Mutations in an antibody Fv modelled against an AhpC/TSA family protein

The antibody covered a patch on an AhpC/TSA family protein from Chitinophagaceae, made up of a helix rich in basic residues, a short strand and nearby loops bearing hydrophobic side chains. All structures and changes in binding were computed from predicted interfaces, and none was measured.

Target sequence: MRIPFVLLMLVSLFACDKYKERISSVELITSDLKKDSLFKGLVKLTFNSIPESMLQDSLAFLVLPVQAICPSCREKTVDSIVKYQHHLPDKHFIIISANGGRKLINSFFKEEHKRLPVIEGKLFLDSTNMAHRYELYEDKPTMYYTYRGKAYKKVSSMPATVRKDLHQFFSGNSDLQ

Starting Fv: VH: QVQLVQSGAEVKKPGSSVKVSCKASGGSISRYEVSWVRQAPGQGLEWMGWIITFQRQINYAQKFQGRVIITADESSNTAYMELNSLKSEDTAVYYCAKARVYFGDVDEDDDDDAFDIWGQGTMVTVSS VL: DIVLTQTPLSLPVSLGDQASISCRSSQSLLNPSGDTYLHWYLQKPGQSPKLLIYKVSNRYSGVPDRFSGSGSGTDFTLKISRVEAEDLGVYFCSQDLDDEEYTFGAGTKLELK

Backbone model:
Amino acid sequence: MRIPFVLLMLVSLFACDKYKERISSVELITSDLKKDSLFKGLVKLTFNSIPESMLQDSLAFLVLPVQAICPSCREKTVDSIVKYQHHLPDKHFIIISANGGRKLINSFFKEEHKRLPVIEGKLFLDSTNMAHRYELYEDKPTMYYTYRGKAYKKVSSMPATVRKDLHQFFSGNSDLQ
Amino acid sequence: QVQLVQSGAEVKKPGSSVKVSCKASGGSISRYEVSWVRQAPGQGLEWMGWIITFQRQINYAQKFQGRVIITADESSNTAYMELNSLKSEDTAVYYCAKARVYFGDVDEDDDDDAFDIWGQGTMVTVSS
Amino acid sequence: DIVLTQTPLSLPVSLGDQASISCRSSQSLLNPSGDTYLHWYLQKPGQSPKLLIYKVSNRYSGVPDRFSGSGSGTDFTLKISRVEAEDLGVYFCSQDLDDEEYTFGAGTKLELK
Repeated sequence: MRIPFVLLMLVSLFACDKYKERISSVELITSDLKKDSLFKGLVKLTFNSIPESMLQDSLAFLVLPVQAICPSCREKTVDSIVKYQHHLPDKHFIIISANGGRKLINSFFKEEHKRLPVIEGKLFLDSTNMAHRYELYEDKPTMYYTYRGKAYKKVSSMPATVRKDLHQFFSGNSDLQ
Repeated sequence: QVQLVQSGAEVKKPGSSVKVSCKASGGSISRYEVSWVRQAPGQGLEWMGWIITFQRQINYAQKFQGRVIITADESSNTAYMELNSLKSEDTAVYYCAKARVYFGDVDEDDDDDAFDIWGQGTMVTVSS
Repeated sequence: DIVLTQTPLSLPVSLGDQASISCRSSQSLLNPSGDTYLHWYLQKPGQSPKLLIYKVSNRYSGVPDRFSGSGSGTDFTLKISRVEAEDLGVYFCSQDLDDEEYTFGAGTKLELK
């Protein structure tokens, strides 16, 4: 007995549509409660390093979970952090998260043949993975764009778009293009 | 060469507080993980907590949570440990120790060293 | 918490003897990156502890080659091939795998018979 050919083709078509939806990396955040809670979580993970006067500006945040499931996304994100460590845009911040402590973060960079950079006041280590508890990422490196204390745009890394998304983040021209 | 020099011995009464200082030379305290470790007379070593000033991160051993405050002052290159509500059981030598936290572009020798430099210790005696 | 159990607690030796000290961890000290975060310290009488061996087998700068560390997972050994007078004191193993709770073994006193 064989499974009907028509049923097998229908299952394949639904899987294809689902993959197309995953190609979109950008989500506009519409819930006021979510805009506020995401911003609050991002700021908490910078350990009060963002000046009060700056919190009302346009800010950008890169959340890198070292245990995320997209190896190529992680690799490209690490490469970009290291490449642009001396030229990070002024209101852009980086949060590196691990469930396993700072030594795991350090070892992750060494495994990529890199050194964990020091970017004072702009790069932060979330050694207890609070970023996941604050729902700042699901399973991949994630970027947030904020304005006047609200997170309005979320960019989840995908293999097809991650180079473009990182370039926009590190160029400082990320809000409108 | 990095050195850690601690404040002098102290005699305290039960219920009071003590604040021990740990001044670094030969390196910036903000770039290191600085831990506090104590040793009661004739006893083993007991970790109390760490601070990484550059990352603005502090962690306390569960046993001391709520009684210990660890701070650092980058301008004086000094770390501090304050222990509150002292008891006779808190009589011990208190050490600061640094671990090399791997940050930055240039450091060939320093893969994940444990506590490689220790202060000389500060005896704190708690007696009525 | 990760418990470190040292044996023996006291190790009487003659100068020139080989000495062996065991440290057993209640759970693996292996980090997912492949490093094992077990360290050895020596505390001589009246002194601060000094680092001897880091990450199981790496001798710290200036430590004589008569000291060696070995082990994996949960079982670790410090060996001194020929004990000298300056080696006398208390040896501690430690772990700093868990950033939230560093722990030490109870210590092994190396002393003359």

Residues were numbered sequentially along each chain. Each design was compared with the parent sequence, the best obtained up to that point.

Design 1 introduced heavy-chain I52L/D107E. I52 in CDR-H2 had packed against target R102, while D107 in CDR-H3 had no stable partner. Predicted affinity was essentially unchanged, and the parent was kept. L52 only grazed target R102, and E107 only grazed target R115, so these conservative exchanges apparently added little.

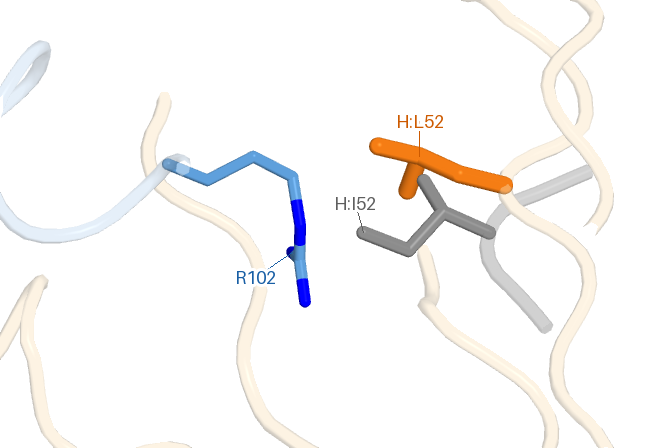
Heavy-chain I52L beside target R102, with the old side chain in gray, the new one in orange and target residues in blue. Only one of the repeated predictions is pictured each time, with dashes for its possible hydrogen bonds; some don't hold up in repeat predictions, and the text doesn't count them.

Design 2 combined heavy-chain D107W with light-chain N31H in CDR-L1. D107 lacked a stable contact, and N31 had brushed target K103, L104 and S107. The modelled interface improved, and this became the parent sequence. W107 packed against target L116, V118 and L125 and made a backbone hydrogen bond with L116. H31 packed against target K103 and L104 and hydrogen-bonded to the G100 backbone. Covering hydrophobic surface with an indole plausibly helped, although the mutations were not tested separately.

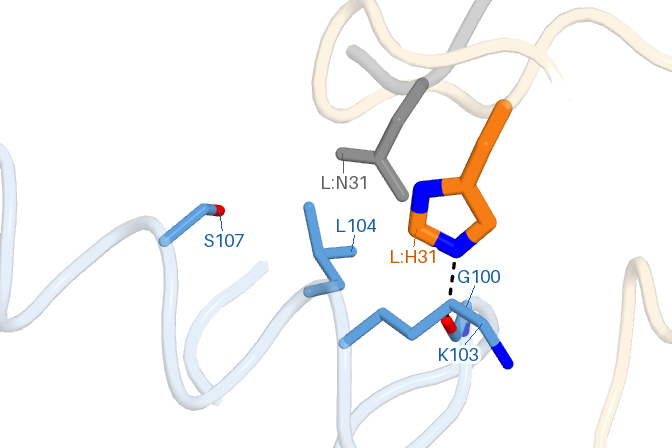
Light-chain N31H with target G100, K103, L104 and S107.

Design 3 made heavy-chain F54H/Q57L in CDR-H2. F54 had rested on target V118, while Q57 had packed against target F47 and hydrogen-bonded to the L125 backbone. The pair was computed to be strongly unfavorable and was discarded. No reliable binding pose emerged. Leucine lacks glutamine's hydrogen-bonding amide and histidine is more polar than phenylalanine, so either change could have been responsible.

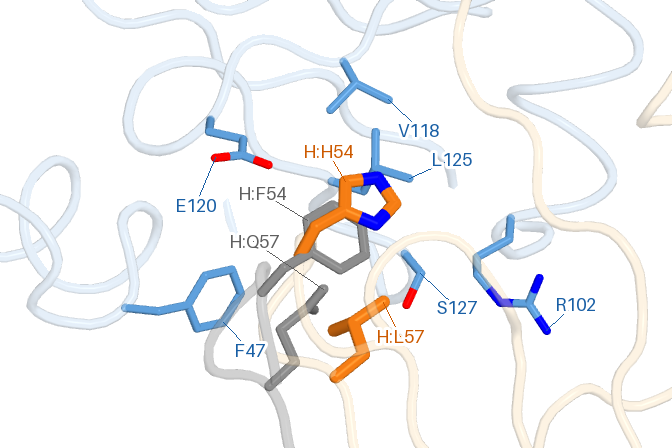
Heavy-chain F54H/Q57L with target F47, V118, E120 and L125.

Design 4 carried light-chain H31N/S33L. H31 had contacted target G100, K103 and L104, whereas S33 had only skimmed K103 and S107. Predicted affinity held level, and the parent remained. N31 hydrogen-bonded to target S107, and L33 packed against target S107 and F108. This suggested that heavy-chain W107 mattered more than H31 in design 2, unless L33 was compensating here.

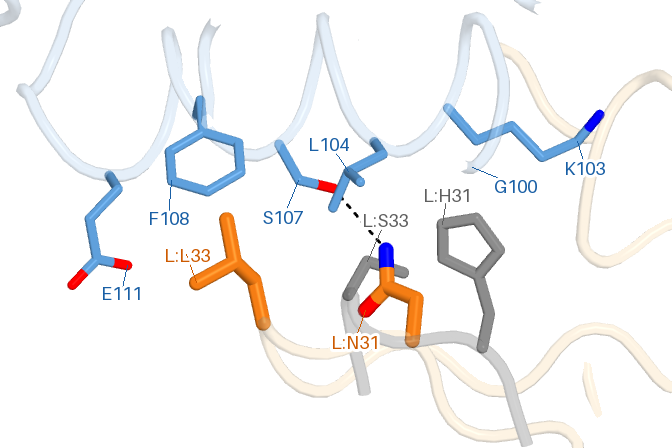
Light-chain H31N/S33L with target G100, K103, L104, S107 and F108.

Design 5 paired heavy-chain R56I with light-chain D96L in CDR-L3. R56 had packed against target F47 and S49 and hydrogen-bonded to the N48 backbone. D96 had made a hydrogen bond through its backbone to target K103. The modelled interface deteriorated sharply, and neither mutation was retained. The complex could not be placed with confidence, perhaps because hydrophobic side chains suited these polar surroundings poorly.

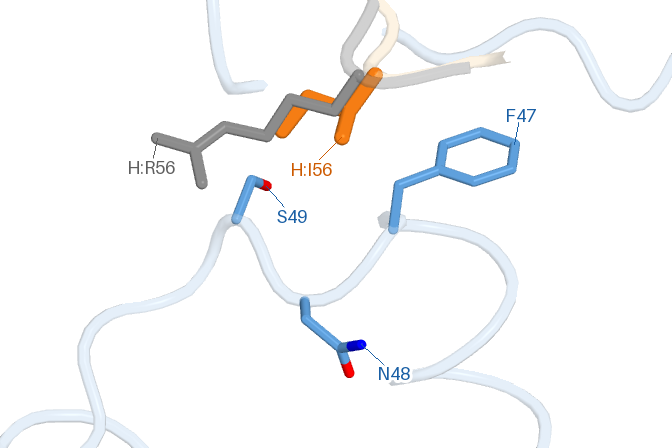
Heavy-chain R56I with target F47, N48 and S49.

Design 6 comprised heavy-chain Q57L/W107P and light-chain P32Y. Q57 had engaged target F47 and L125, W107 had covered target L116, V118 and L125, and P32 had lightly touched target L104. Predicted affinity fell steeply, leaving the parent in place. No dependable pose was found. Proline removed both the indole and a backbone hydrogen-bond donor, a plausible cost, but Q57L had also been present in design 3.

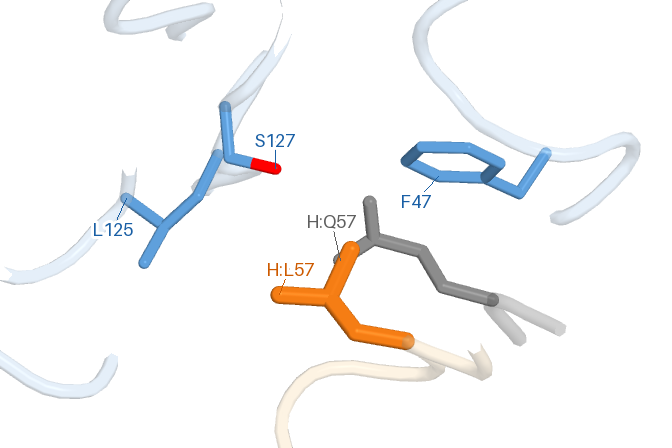
Heavy-chain Q57L with target F47, L125 and S127.

Design 7 joined heavy-chain Y102F/E108L, in CDR-H3, to light-chain D99Y, in CDR-L3. Y102 had packed against target V118, and E108 had grazed target R115. D99 had formed a salt bridge with target R102 and hydrogen bonds to its backbone and to S127. The set was computed to be about neutral and was not adopted. F102 had no stable contact, L108 remained peripheral, and Y99 packed against target R102 and K103. New packing may have offset the lost polar bonds.

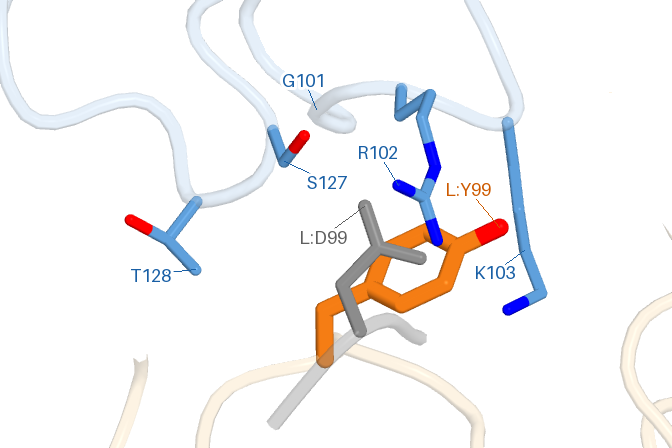
Light-chain D99Y with target R102, K103 and S127.

Design 8 introduced heavy-chain F54V/Q55L and light-chain D98N. F54 had packed against target V118, Q55 had hydrogen-bonded to the backbone of target L123, and D98 had no stable partner. Predicted affinity rose, and all three mutations entered the parent sequence. V54 still met target V118, L55 packed against target L125, and N98 stayed unengaged. Aliphatic side chains plausibly suited this hydrophobic patch, though individual contributions were unresolved.

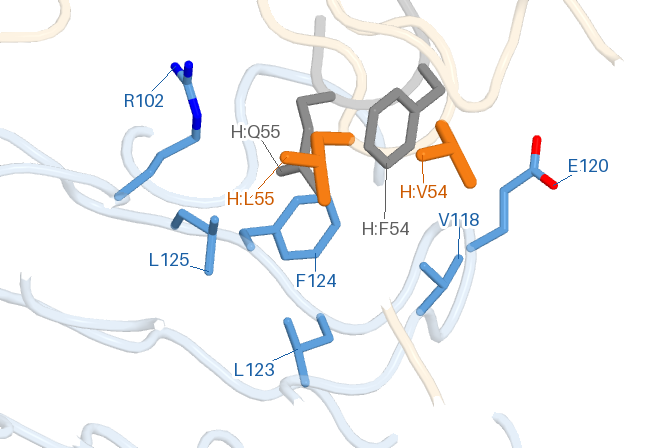
Heavy-chain F54V/Q55L with target V118, L123 and L125.

Design 9 combined heavy-chain R56G/G104E with light-chain D99W. R56 had lain against target S49, G104 in CDR-H3 had made a backbone hydrogen bond with target L116, and D99 had contacted target G101 and R102. The combination was computed to be highly unfavorable and was dropped. Its pose was too uncertain to interpret. Losing arginine, constraining a glycine position or adding a bulky indole could each have contributed.

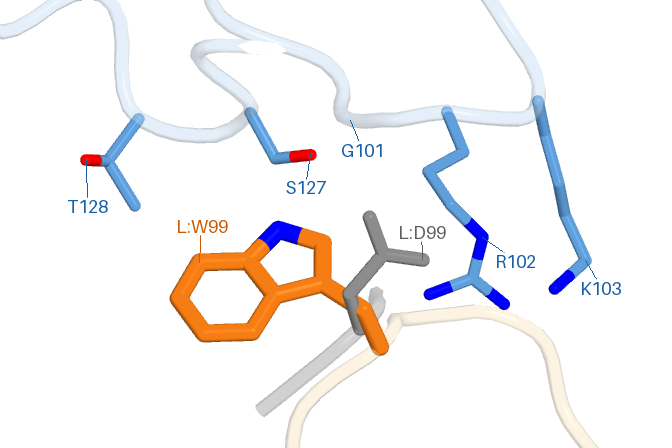
Light-chain D99W with target G101, R102 and K103.

Design 10 carried heavy-chain V54F/G104D and light-chain H31D. V54 had touched target V118, G104 had bonded to the target L116 backbone, and H31 had contacted target G100, K103 and L104. The modelled interface deteriorated greatly, so the parent was kept. F54 still packed against target V118, while D104 and D31 formed salt bridges with target R115 and K110, respectively. These apparently failed to repay the lost backbone bonds and the shift of CDR-L1 along the helix.

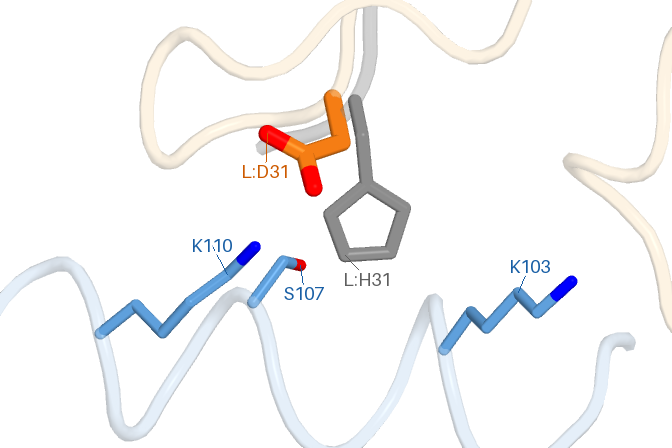
Light-chain H31D with target K103, S107 and K110, the old binder laid onto the new pose.

Design 11 made light-chain S33N/L97Y/D99S. S33 had brushed target S107, L97 had brushed target K103, and D99 had packed against target G101 and R102, forming a salt bridge with the latter. Predicted affinity rose substantially, making this the parent sequence. N33 and Y97 remained marginal, while S99 packed against target R102 and hydrogen-bonded to K103. Heavy-chain R56 gained a hydrogen bond to target S49 and packing against E120 and G121, although heavy-chain L55 left target L125. A subtle reseating of the Fv may explain the gain, which could not be assigned to one mutation.

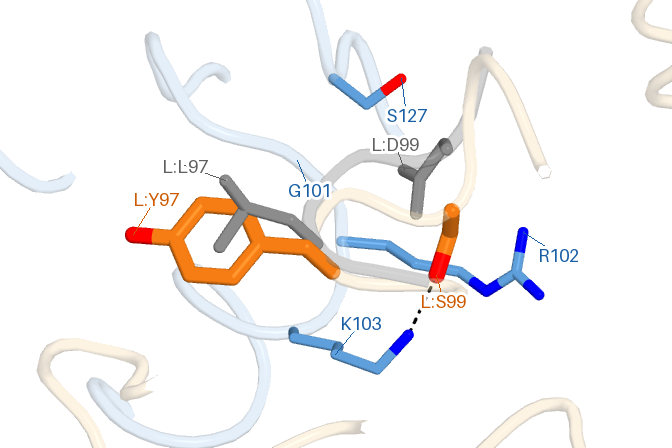
Light-chain L97Y/D99S with target G101, R102 and K103.

Design 12 combined heavy-chain D111S with light-chain Y37D/S99P. D111 in CDR-H3 had hydrogen-bonded to target N106, Y37 in CDR-L1 had packed against target K103, and S99 had contacted target R102 and K103. Predicted affinity fell markedly, and the design was set aside. S111 lost stable contact, and P99 merely skimmed target S127. D37 formed a salt bridge with target K103, which seemingly could not make up for the missing hydrogen bonds.

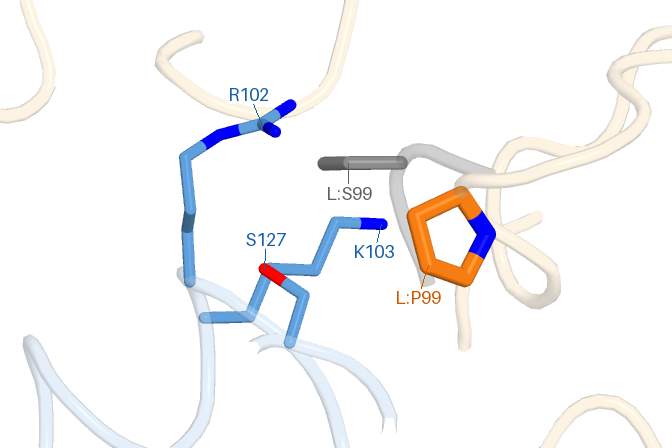
Light-chain S99P with target R102, K103 and S127.

Design 13 comprised heavy-chain Q57V/V106G and light-chain H31E. Q57 had engaged target F47 and L125, V106 in CDR-H3 had packed against target R115 and L116, and H31 against target K103 and L104. These mutations were computed to be very unfavorable and were not kept. No trustworthy pose resulted. Loss of the Q57 amide was again a candidate cause, as were the loss of valine packing and the new charge.

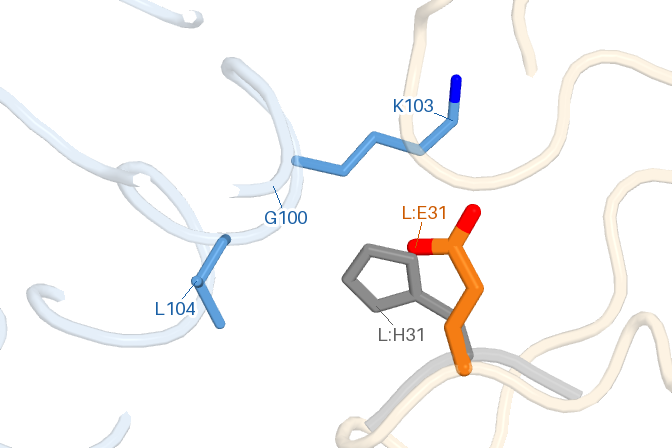
Light-chain H31E with target G100, K103 and L104, the variant laid onto the earlier design's pose.

Design 14 introduced heavy-chain E33D/W50Q. E33 in CDR-H1 had formed a salt bridge with target R102, which W50 in CDR-H2 had only grazed. The modelled interface deteriorated severely, and the parent stood. D33 kept the salt bridge, Q50 had no stable contact, and heavy-chain R56 lost target S49 and G121. The direct contacts did not explain so large a loss; W50 may have supported the surrounding loops.

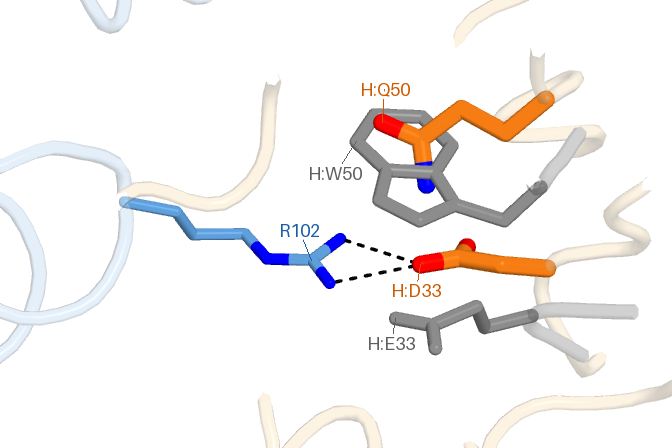
Heavy-chain E33D/W50Q beside target R102.

Design 15 paired heavy-chain F103N, in CDR-H3, with light-chain Y37S. F103 had packed against target V118, and Y37 against target K103. Predicted affinity fell far below that of the parent, which was retained. N103 disengaged and S37 hydrogen-bonded to target K103, but heavy-chain D105 and light-chain S99 lost their hydrogen bonds to target V118 and K103, respectively. The aromatic rings had probably supplied packing that small polar residues could not.

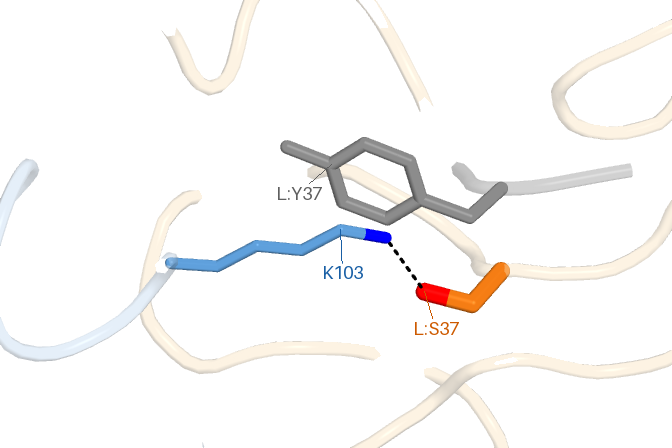
Light-chain Y37S beside target K103.

Design 11 was the best overall, with a confidently modelled interface and predicted affinity far above the start. It carried heavy-chain F54V/Q55L/D107W and light-chain N31H/S33N/L97Y/D98N/D99S.

Final Fv: VH: QVQLVQSGAEVKKPGSSVKVSCKASGGSISRYEVSWVRQAPGQGLEWMGWIITVLRQINYAQKFQGRVIITADESSNTAYMELNSLKSEDTAVYYCAKARVYFGDVWEDDDDDAFDIWGQGTMVTVSS VL: DIVLTQTPLSLPVSLGDQASISCRSSQSLLHPNGDTYLHWYLQKPGQSPKLLIYKVSNRYSGVPDRFSGSGSGTDFTLKISRVEAEDLGVYFCSQDYNSEEYTFGAGTKLELK

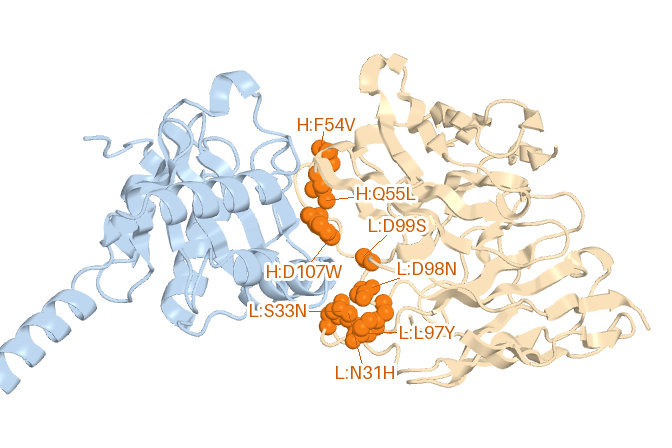
The final complex, with the target in pale blue, the binder in pale orange and side chains differing from the start as orange spheres.

Mutations always came in groups, so preferences at single positions remained inferences. The predictions favored hydrophobic cover for target L116, V118 and L125, supplied by heavy-chain W107, V106, F103 and V54, together with backbone hydrogen bonds from CDR-H3. Beside these, they favored long polar side chains: heavy-chain Q57 against target F47 and the L125 backbone, and heavy-chain R56 reaching target S49 and E120. On the helix, target R102 and K103 were met by acidic heavy-chain E33 and D113 and light-chain D96, with aromatic packing from light-chain H31 and Y37 and a small hydrogen-bonding side chain at light-chain 99.

The predictions argued against designs that replaced heavy-chain R56 or Q57, shrank heavy-chain W50, F103 or light-chain Y37, or put proline at heavy-chain 107 or light-chain 99. Despite the basic target surface, they also disfavored every design with an acid at heavy-chain 104 or light-chain 31 or 37, even when new salt bridges formed.